Researcher: The target is the C-terminal domain-containing protein of the bacterial heat-inducible transcription repressor HrcA.

Target sequence: MNDKEQKTLKEIIELYIKTARPVGSKILSENRKFAVSSATIRNIMLELERTSYITQPHTSAGRIPTIDGYRFYLDNLLSIKPPSAQEQQELKKAYKKDLRELAKLLAVKTNLVTIVGFGPHDLYFTGLFNLFSQPEFEDYKMVLSISQVVDSLEKAIADIYQSVTGPAVLLGDQNPFSEFCSVVVTLLSNRKGELLAVLGPVRMDYNRVLGLLEGVDKIT

Starting minibinder sequence: MKELSDKELDEFFEEAIKDADKAKEYLMQVSLIAEKGDVKKARKYILKFLKAYAKYLKKKNSQ

Modelled complex:
């Protein structure tokens, strides 16, 4: 993948994360991070589609990222956003008080679900209500998938404890929760057997979530 | 946030399974039950609600 294709894929993904709307070539050409014509962007998008990094979700729609597109983005195109000094102080205060308070704070900052594990069978989760503001929750299959996650939460976390040795993004079918979701997970380095995870749709703001979790790792 | 009684939650349930904003409020109310330590009760309410909401969405999108 050449430089122009990488920049275009990054812009498609980051715009889709922000808007939840399929991305067309016209809106990319107006977003002038690189001096290329609308025709050139259209040709790049055709190549990204041919190589399965983006797809058309239905006829006459723009393009959305595929799982392969998100994987490439996570491996090559991240611009992780560290928390501000004020946010870092808030994270530190919550962490020192109670891991449940940390989970609640992260749910507010991410607008997603957070999970803290104290061991494979001792869990706290919060922020499920945040998902109802997400456009993915207009699809009953997504809602049903989340209900199954809640029903089997202990098993999914136990599987993560067995397979994860450090910070990871479990994209789509790579996670034990739901193929419609991603999980960003880290092991808390100062306490053996404790885990922090953020769960949400695959359209997650990975730069923000990873930045917050790196902020937590710095405390520990 | 003002906690609803079990009766008030049951009454709110019927409205909340039909409206995304009310669904969010319902689950925020249920989260207060979990914060008080009754995690099993909160989980029951969550599962019941999500299944009903999914059923509503399936019916709404089926024509």

Modeller: All structures and binding effects here are computed predictions, not experimental measurements.

Researcher: The first round changes the binder's lysine 58 to glutamate. In helix 3, the lysine rests against the target's Tyr140. How is the bound state affected?

Modeller: It is predicted to be greatly destabilised. Glu58 still touches Tyr140, so the contacts don't explain it. Reversing the charge near the target's acidic Glu138 and Asp139 may be responsible.

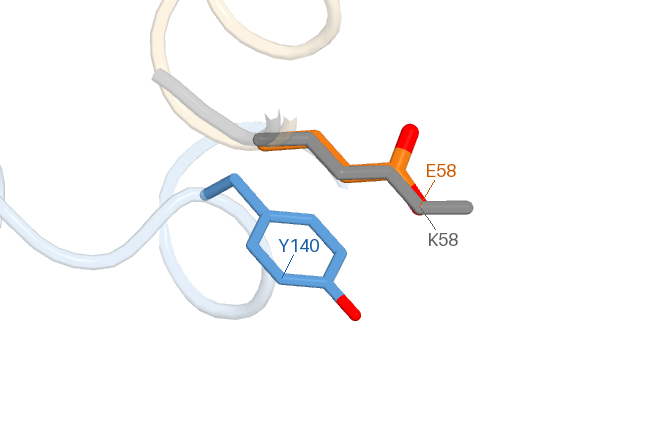
Lysine 58 to glutamate beside the target's Tyr140, with the old side chain gray, the new one orange and target residues blue. Throughout, dashed lines are the polar contacts of just the one model drawn; the discussion ignores those that don't recur across predictions.

Researcher: Next come isoleucine 46 to tyrosine and alanine 54 to arginine. Ile46 touches the target's Phe125 and Val150, and Ala54 its Val143 and Leu144. Should this bind worse than the reference, our best design so far?

Modeller: Yes, far worse in the prediction, with no reliable placement on the target. Either larger side chain could crowd this hydrophobic face.

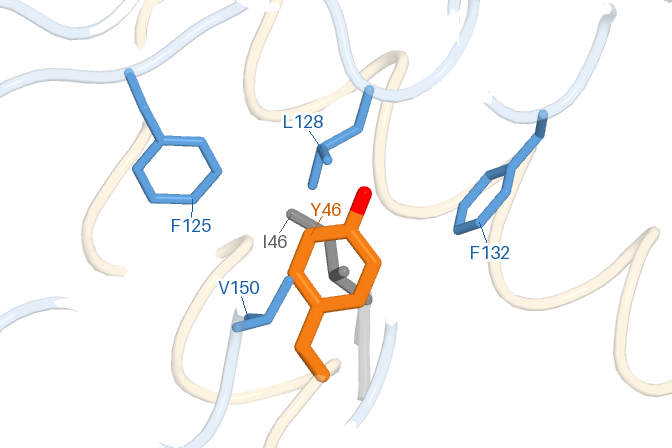
Isoleucine 46 to tyrosine, with the target's Phe125, Leu128, Phe132 and Val150.

Researcher: Could tyrosine 53 to tryptophan with lysine 58 to isoleucine boost binding? Tyr53 lies against the target's Phe132 and Val143, and Lys58 against its Tyr140.

Modeller: No, predicted binding falls. Both keep their partners, so the cause is unclear. Losing the positive charge at 58 would fit the glutamate result, but the larger ring could also matter.

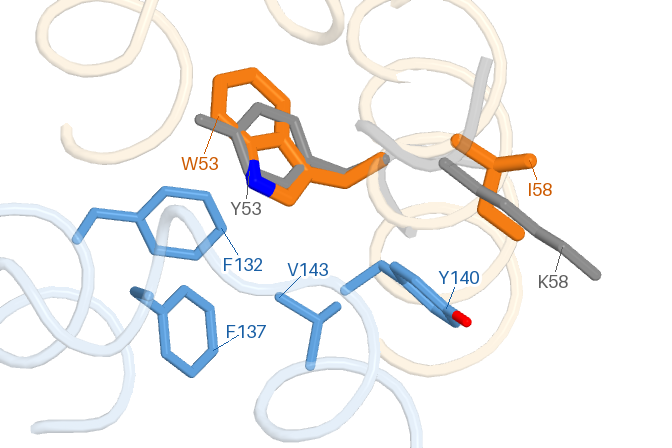
Tyrosine 53 to tryptophan and lysine 58 to isoleucine, with the target's Phe132, Phe137, Tyr140 and Val143.

Researcher: Arg43 hydrogen-bonds to the target's Val150 backbone and forms a salt bridge with its Glu154, while Phe49 meets its Phe132. What do arginine 43 to tyrosine and phenylalanine 49 to valine do to affinity?

Modeller: They are expected to reduce it. Tyr43 reaches the target's Phe125 but gives up both polar links, and the shorter Val49 makes no lasting contact. Either loss could account for it.

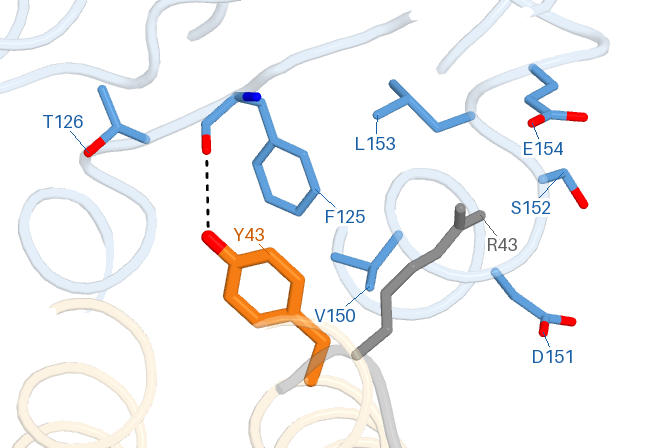
Arginine 43 to tyrosine, with target residues including Phe125, Val150 and Glu154.

Researcher: Would lysine 24 to tyrosine with leucine 50 to isoleucine be worth keeping? Lys24, in helix 2, touches the target's Phe129. Leu50 sits among its Phe132, Val143, Ile146 and Ser147.

Modeller: No, predicted binding declines sharply, and no dependable bound arrangement emerges. Isoleucine branches closer to the backbone and may fit leucine's niche poorly, though Tyr24 could equally be responsible.

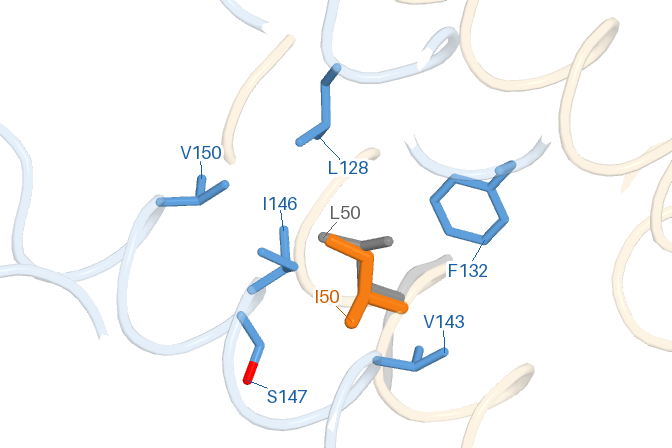
Leucine 50 to isoleucine, with target residues including Phe132, Val143, Ile146 and Ser147.

Researcher: Is arginine 43 to glutamine, changing the partner of the target's Val150 and Glu154, an improvement over the reference?

Modeller: Yes, a predicted improvement, and it becomes the reference. Gln43 keeps the backbone bond, hydrogen-bonds to Glu154 and lies against the target's Phe125 and Val150. Elsewhere, the binder's Ser31 meets Phe129, its Val39 meets Phe125 and its Lys40 takes over the Glu154 salt bridge, while its Leu47 leaves Val150. The shorter amide probably allows closer seating while preserving polar bonding.

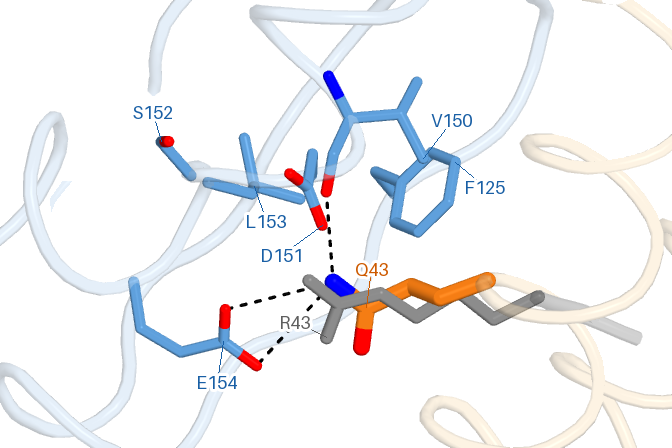
Arginine 43 to glutamine, with target residues including Phe125, Val150 and Glu154.

Researcher: Val39 now touches the target's Phe125, and Asn61 hydrogen-bonds to its Glu138 backbone. How do valine 39 to methionine and asparagine 61 to glutamine affect the bound state?

Modeller: It is predicted to be stabilised, so both join the reference. Met39 spans the target's Tyr124 and Phe125, and Gln61 retains the backbone bond. A flexible hydrophobic chain plausibly suits those rings, but the two contributions can't be separated.

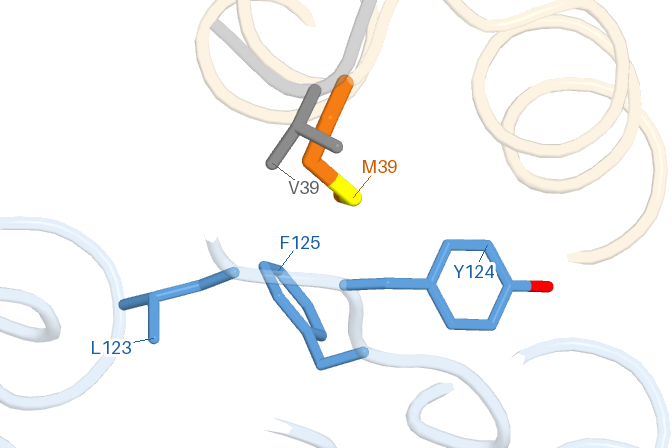
Valine 39 to methionine, with the target's Leu123, Tyr124 and Phe125.

Researcher: Glu35, in helix 2, lies against the target's Lys104 and forms a salt bridge with it. Should glutamate 35 to methionine bind worse than the reference?

Modeller: Yes, it is modelled as worse. Met35 still touches Lys104 but cannot pair with its charge, suggesting that the salt bridge matters.

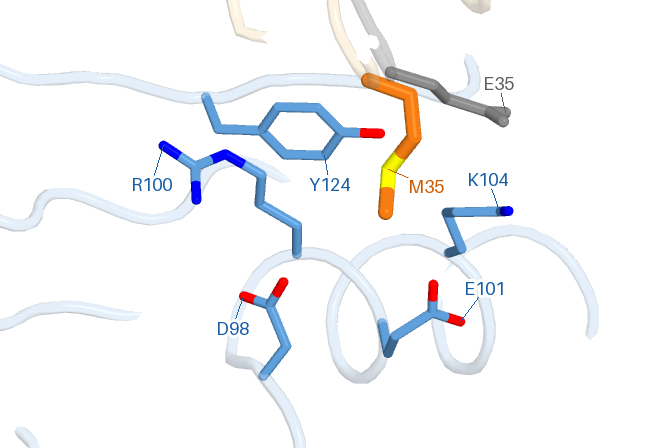
Glutamate 35 to methionine, with target residues including Lys104 and Tyr124.

Researcher: Could methionine 39 to phenylalanine with leucine 57 to methionine strengthen binding? Met39 covers the target's Tyr124 and Phe125, and Leu57 touches its Tyr140.

Modeller: No, predicted binding drops steeply. Phe39 keeps both partners, and Met57 adds the target's Glu138, Asp139 and Val143, so lost contacts aren't the explanation. A rigid ring at 39 or a longer chain at 57 might fit awkwardly.

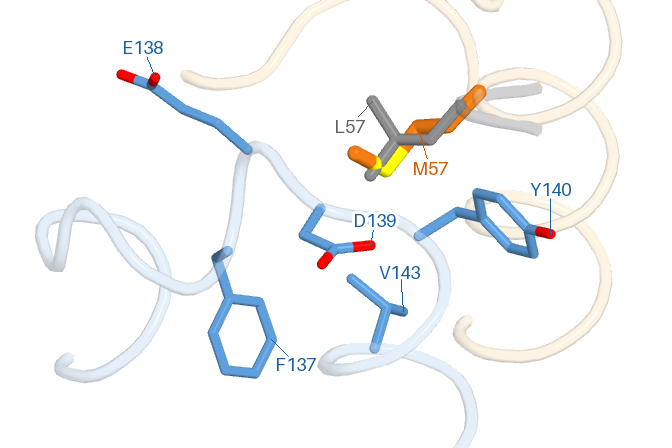
Leucine 57 to methionine, with the target's Phe137, Glu138, Asp139, Tyr140 and Val143.

Researcher: What do glutamate 35 to aspartate and methionine 39 to leucine do to affinity? Glu35 pairs with the target's Lys104, and Met39 lies on its Tyr124 and Phe125.

Modeller: They leave predicted affinity about level, and the reference stands. Asp35 keeps the salt bridge and hydrogen-bonds to Tyr124, while Leu39 touches the target's Leu123 and Phe125. Preserving charge at one position and hydrophobicity at the other seems sufficient.

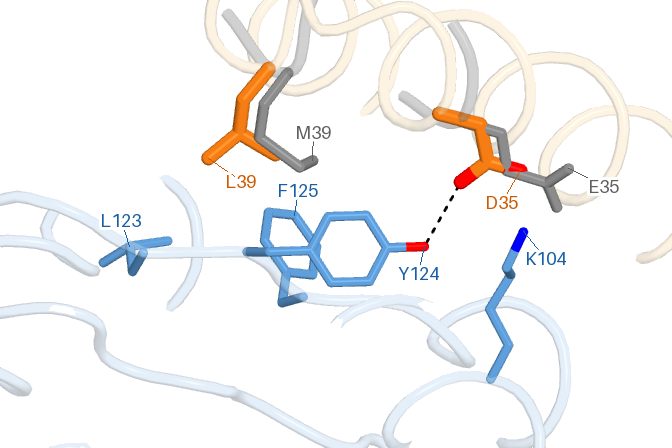
Glutamate 35 to aspartate and methionine 39 to leucine, with the target's Lys104, Leu123, Tyr124 and Phe125.

Researcher: Would alanine 23 to glycine with isoleucine 46 to threonine be worth adopting? Ala23, in helix 2, touches the target's Phe132, and Ile46 its Phe125, Leu128 and Val150.

Modeller: Yes, predicted binding improves, and both enter the reference. Gly23 only grazes Phe132, and Thr46 keeps Phe125 and Val150 but loses Leu128. The binder's Ala20 and Lys24 now reach Phe132 as its Leu50 leaves that ring, and its Met39 gains Leu123. Smaller side chains may let the helices settle differently, though neither replacement can be credited alone.

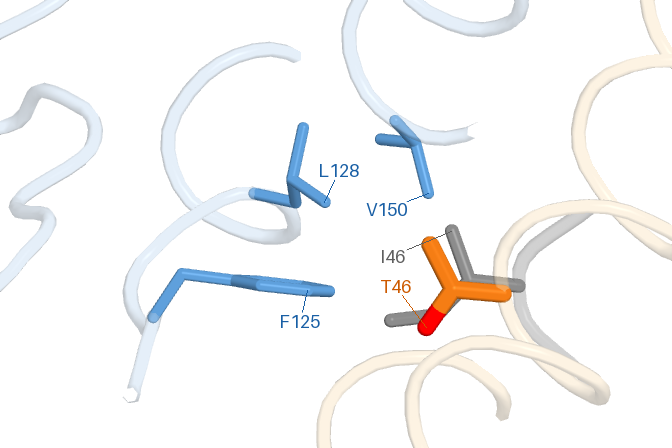
Isoleucine 46 to threonine, with the target's Phe125, Leu128 and Val150.

Researcher: Met39 now spans the target's Leu123, Tyr124 and Phe125. Does methionine 39 to isoleucine improve on the reference?

Modeller: No, it is predicted to be on par, so methionine stays. Ile39 keeps the two rings but misses Leu123. The binder's Gln43 gains contact with Val150, while its Thr46 loses Phe125. This position appears to accept several aliphatic shapes.

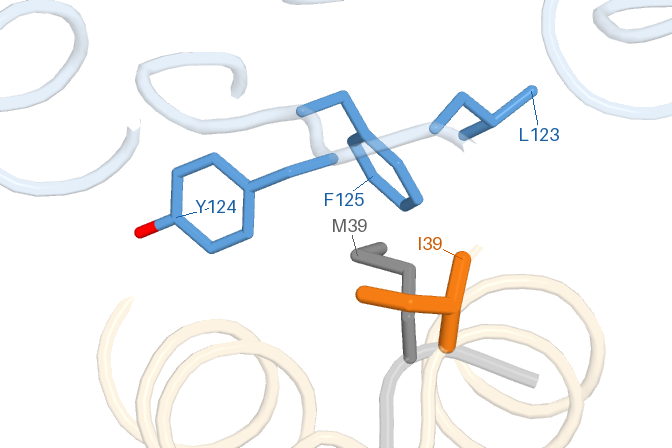
Methionine 39 to isoleucine, with the target's Leu123, Tyr124 and Phe125.

Researcher: Leu27, in helix 2, nestles among the target's Leu128, Phe129 and Phe132. How does leucine 27 to lysine affect the bound state?

Modeller: It is strongly destabilised in the prediction. Lys27 keeps both phenylalanines but loses Leu128, and the binder's Ala20, Lys24 and Met28 each lose a ring contact, although its Thr46 and Leu50 gain contacts. Placing a charge in this hydrophobic cluster is probably costly.

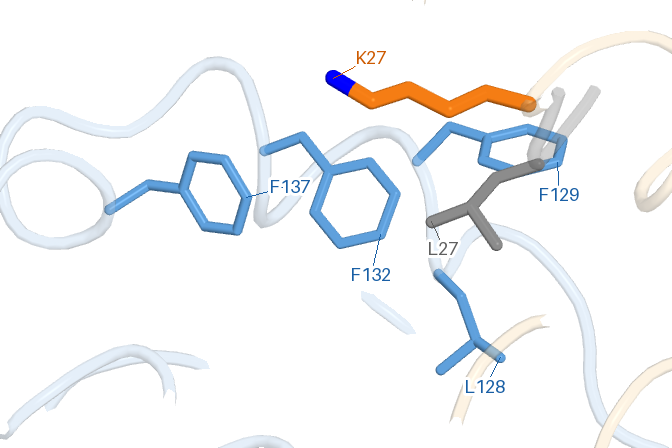
Leucine 27 to lysine, with the target's Leu128, Phe129, Phe132 and Phe137.

Researcher: Its neighbour Met28 touches the target's Phe129. Should methionine 28 to glycine bind worse than the reference?

Modeller: No, the prediction is about the same, and the reference is unchanged. Gly28 hardly reaches Phe129, but the binder's Lys24, Leu27 and Ser31 already surround that ring, which may make the methionine dispensable.

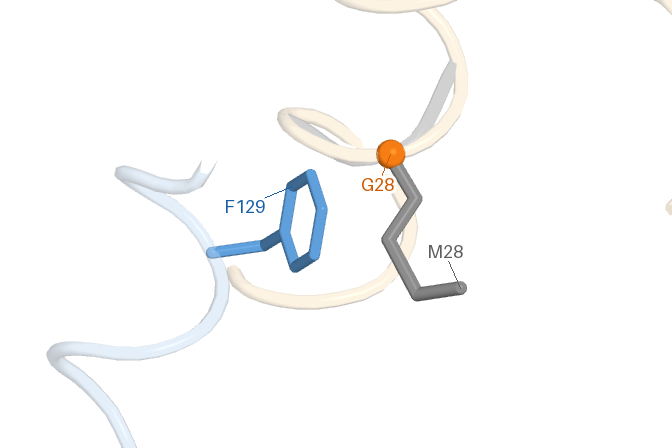
Methionine 28 to glycine beside the target's Phe129.

Researcher: Could leucine 50 to histidine boost binding? The leucine now sits against the target's Val143, Ile146 and Ser147.

Modeller: No, predicted binding falls sharply, and the binder has no trustworthy position on the target. A polar ring probably suits this largely hydrophobic niche poorly. Unlike the earlier isoleucine, this replacement comes alone, so it shows that position 50 is sensitive.

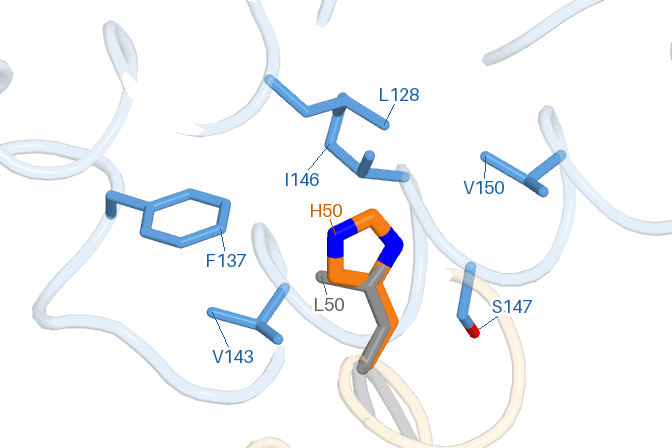
Leucine 50 to histidine, laid onto the earlier design's pose, with target residues including Val143, Ile146 and Ser147.

Researcher: Which design comes out best overall?

Modeller: The one combining alanine 23 to glycine, valine 39 to methionine, arginine 43 to glutamine, isoleucine 46 to threonine and asparagine 61 to glutamine. It is predicted to bind far better than the start, with a confidently modelled interface.

Final sequence: MKELSDKELDEFFEEAIKDADKGKEYLMQVSLIAEKGDMKKAQKYTLKFLKAYAKYLKKKQSQ

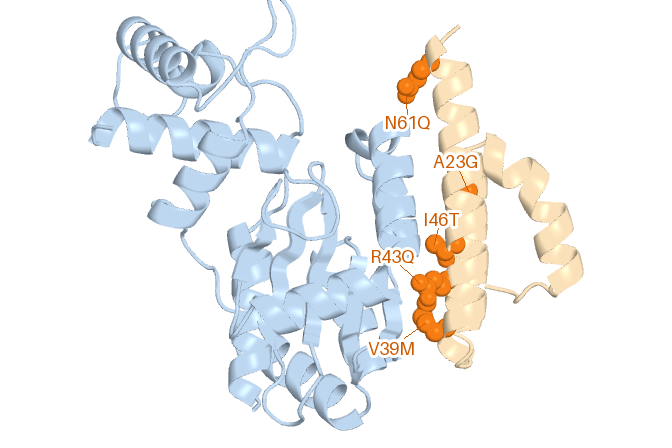
The final complex, with the target pale blue, the binder pale orange and side chains that differ from the start as orange spheres.

Researcher: What does this target want from a binder?

Modeller: The predictions favor a hydrophobic centre with polar anchors around it. The binder's Leu27 fits the target's Leu128, Phe129 and Phe132, and its Leu50 fits Val143, Ile146 and Ser147. Its Phe49 and Tyr53 add aromatic contact with Phe132, although neither is varied alone.

Around that centre, they favor an acid at binder position 35 for the target's Lys104, glutamine at 43 for its Val150 backbone, and lysine at 58 by its Tyr140. Position 39 accepts methionine, isoleucine and apparently leucine, while the side chain at 28 seems optional. Gly23, Thr46 and Gln61 are supported only as members of pairs.

The predictions argue against lysine at 27, histidine at 50, an acid at 58 and removing the charge at 35. Extra bulk at 46 or 54, phenylalanine at 39 and methionine at 57 are also suspect, though each appears only alongside another replacement.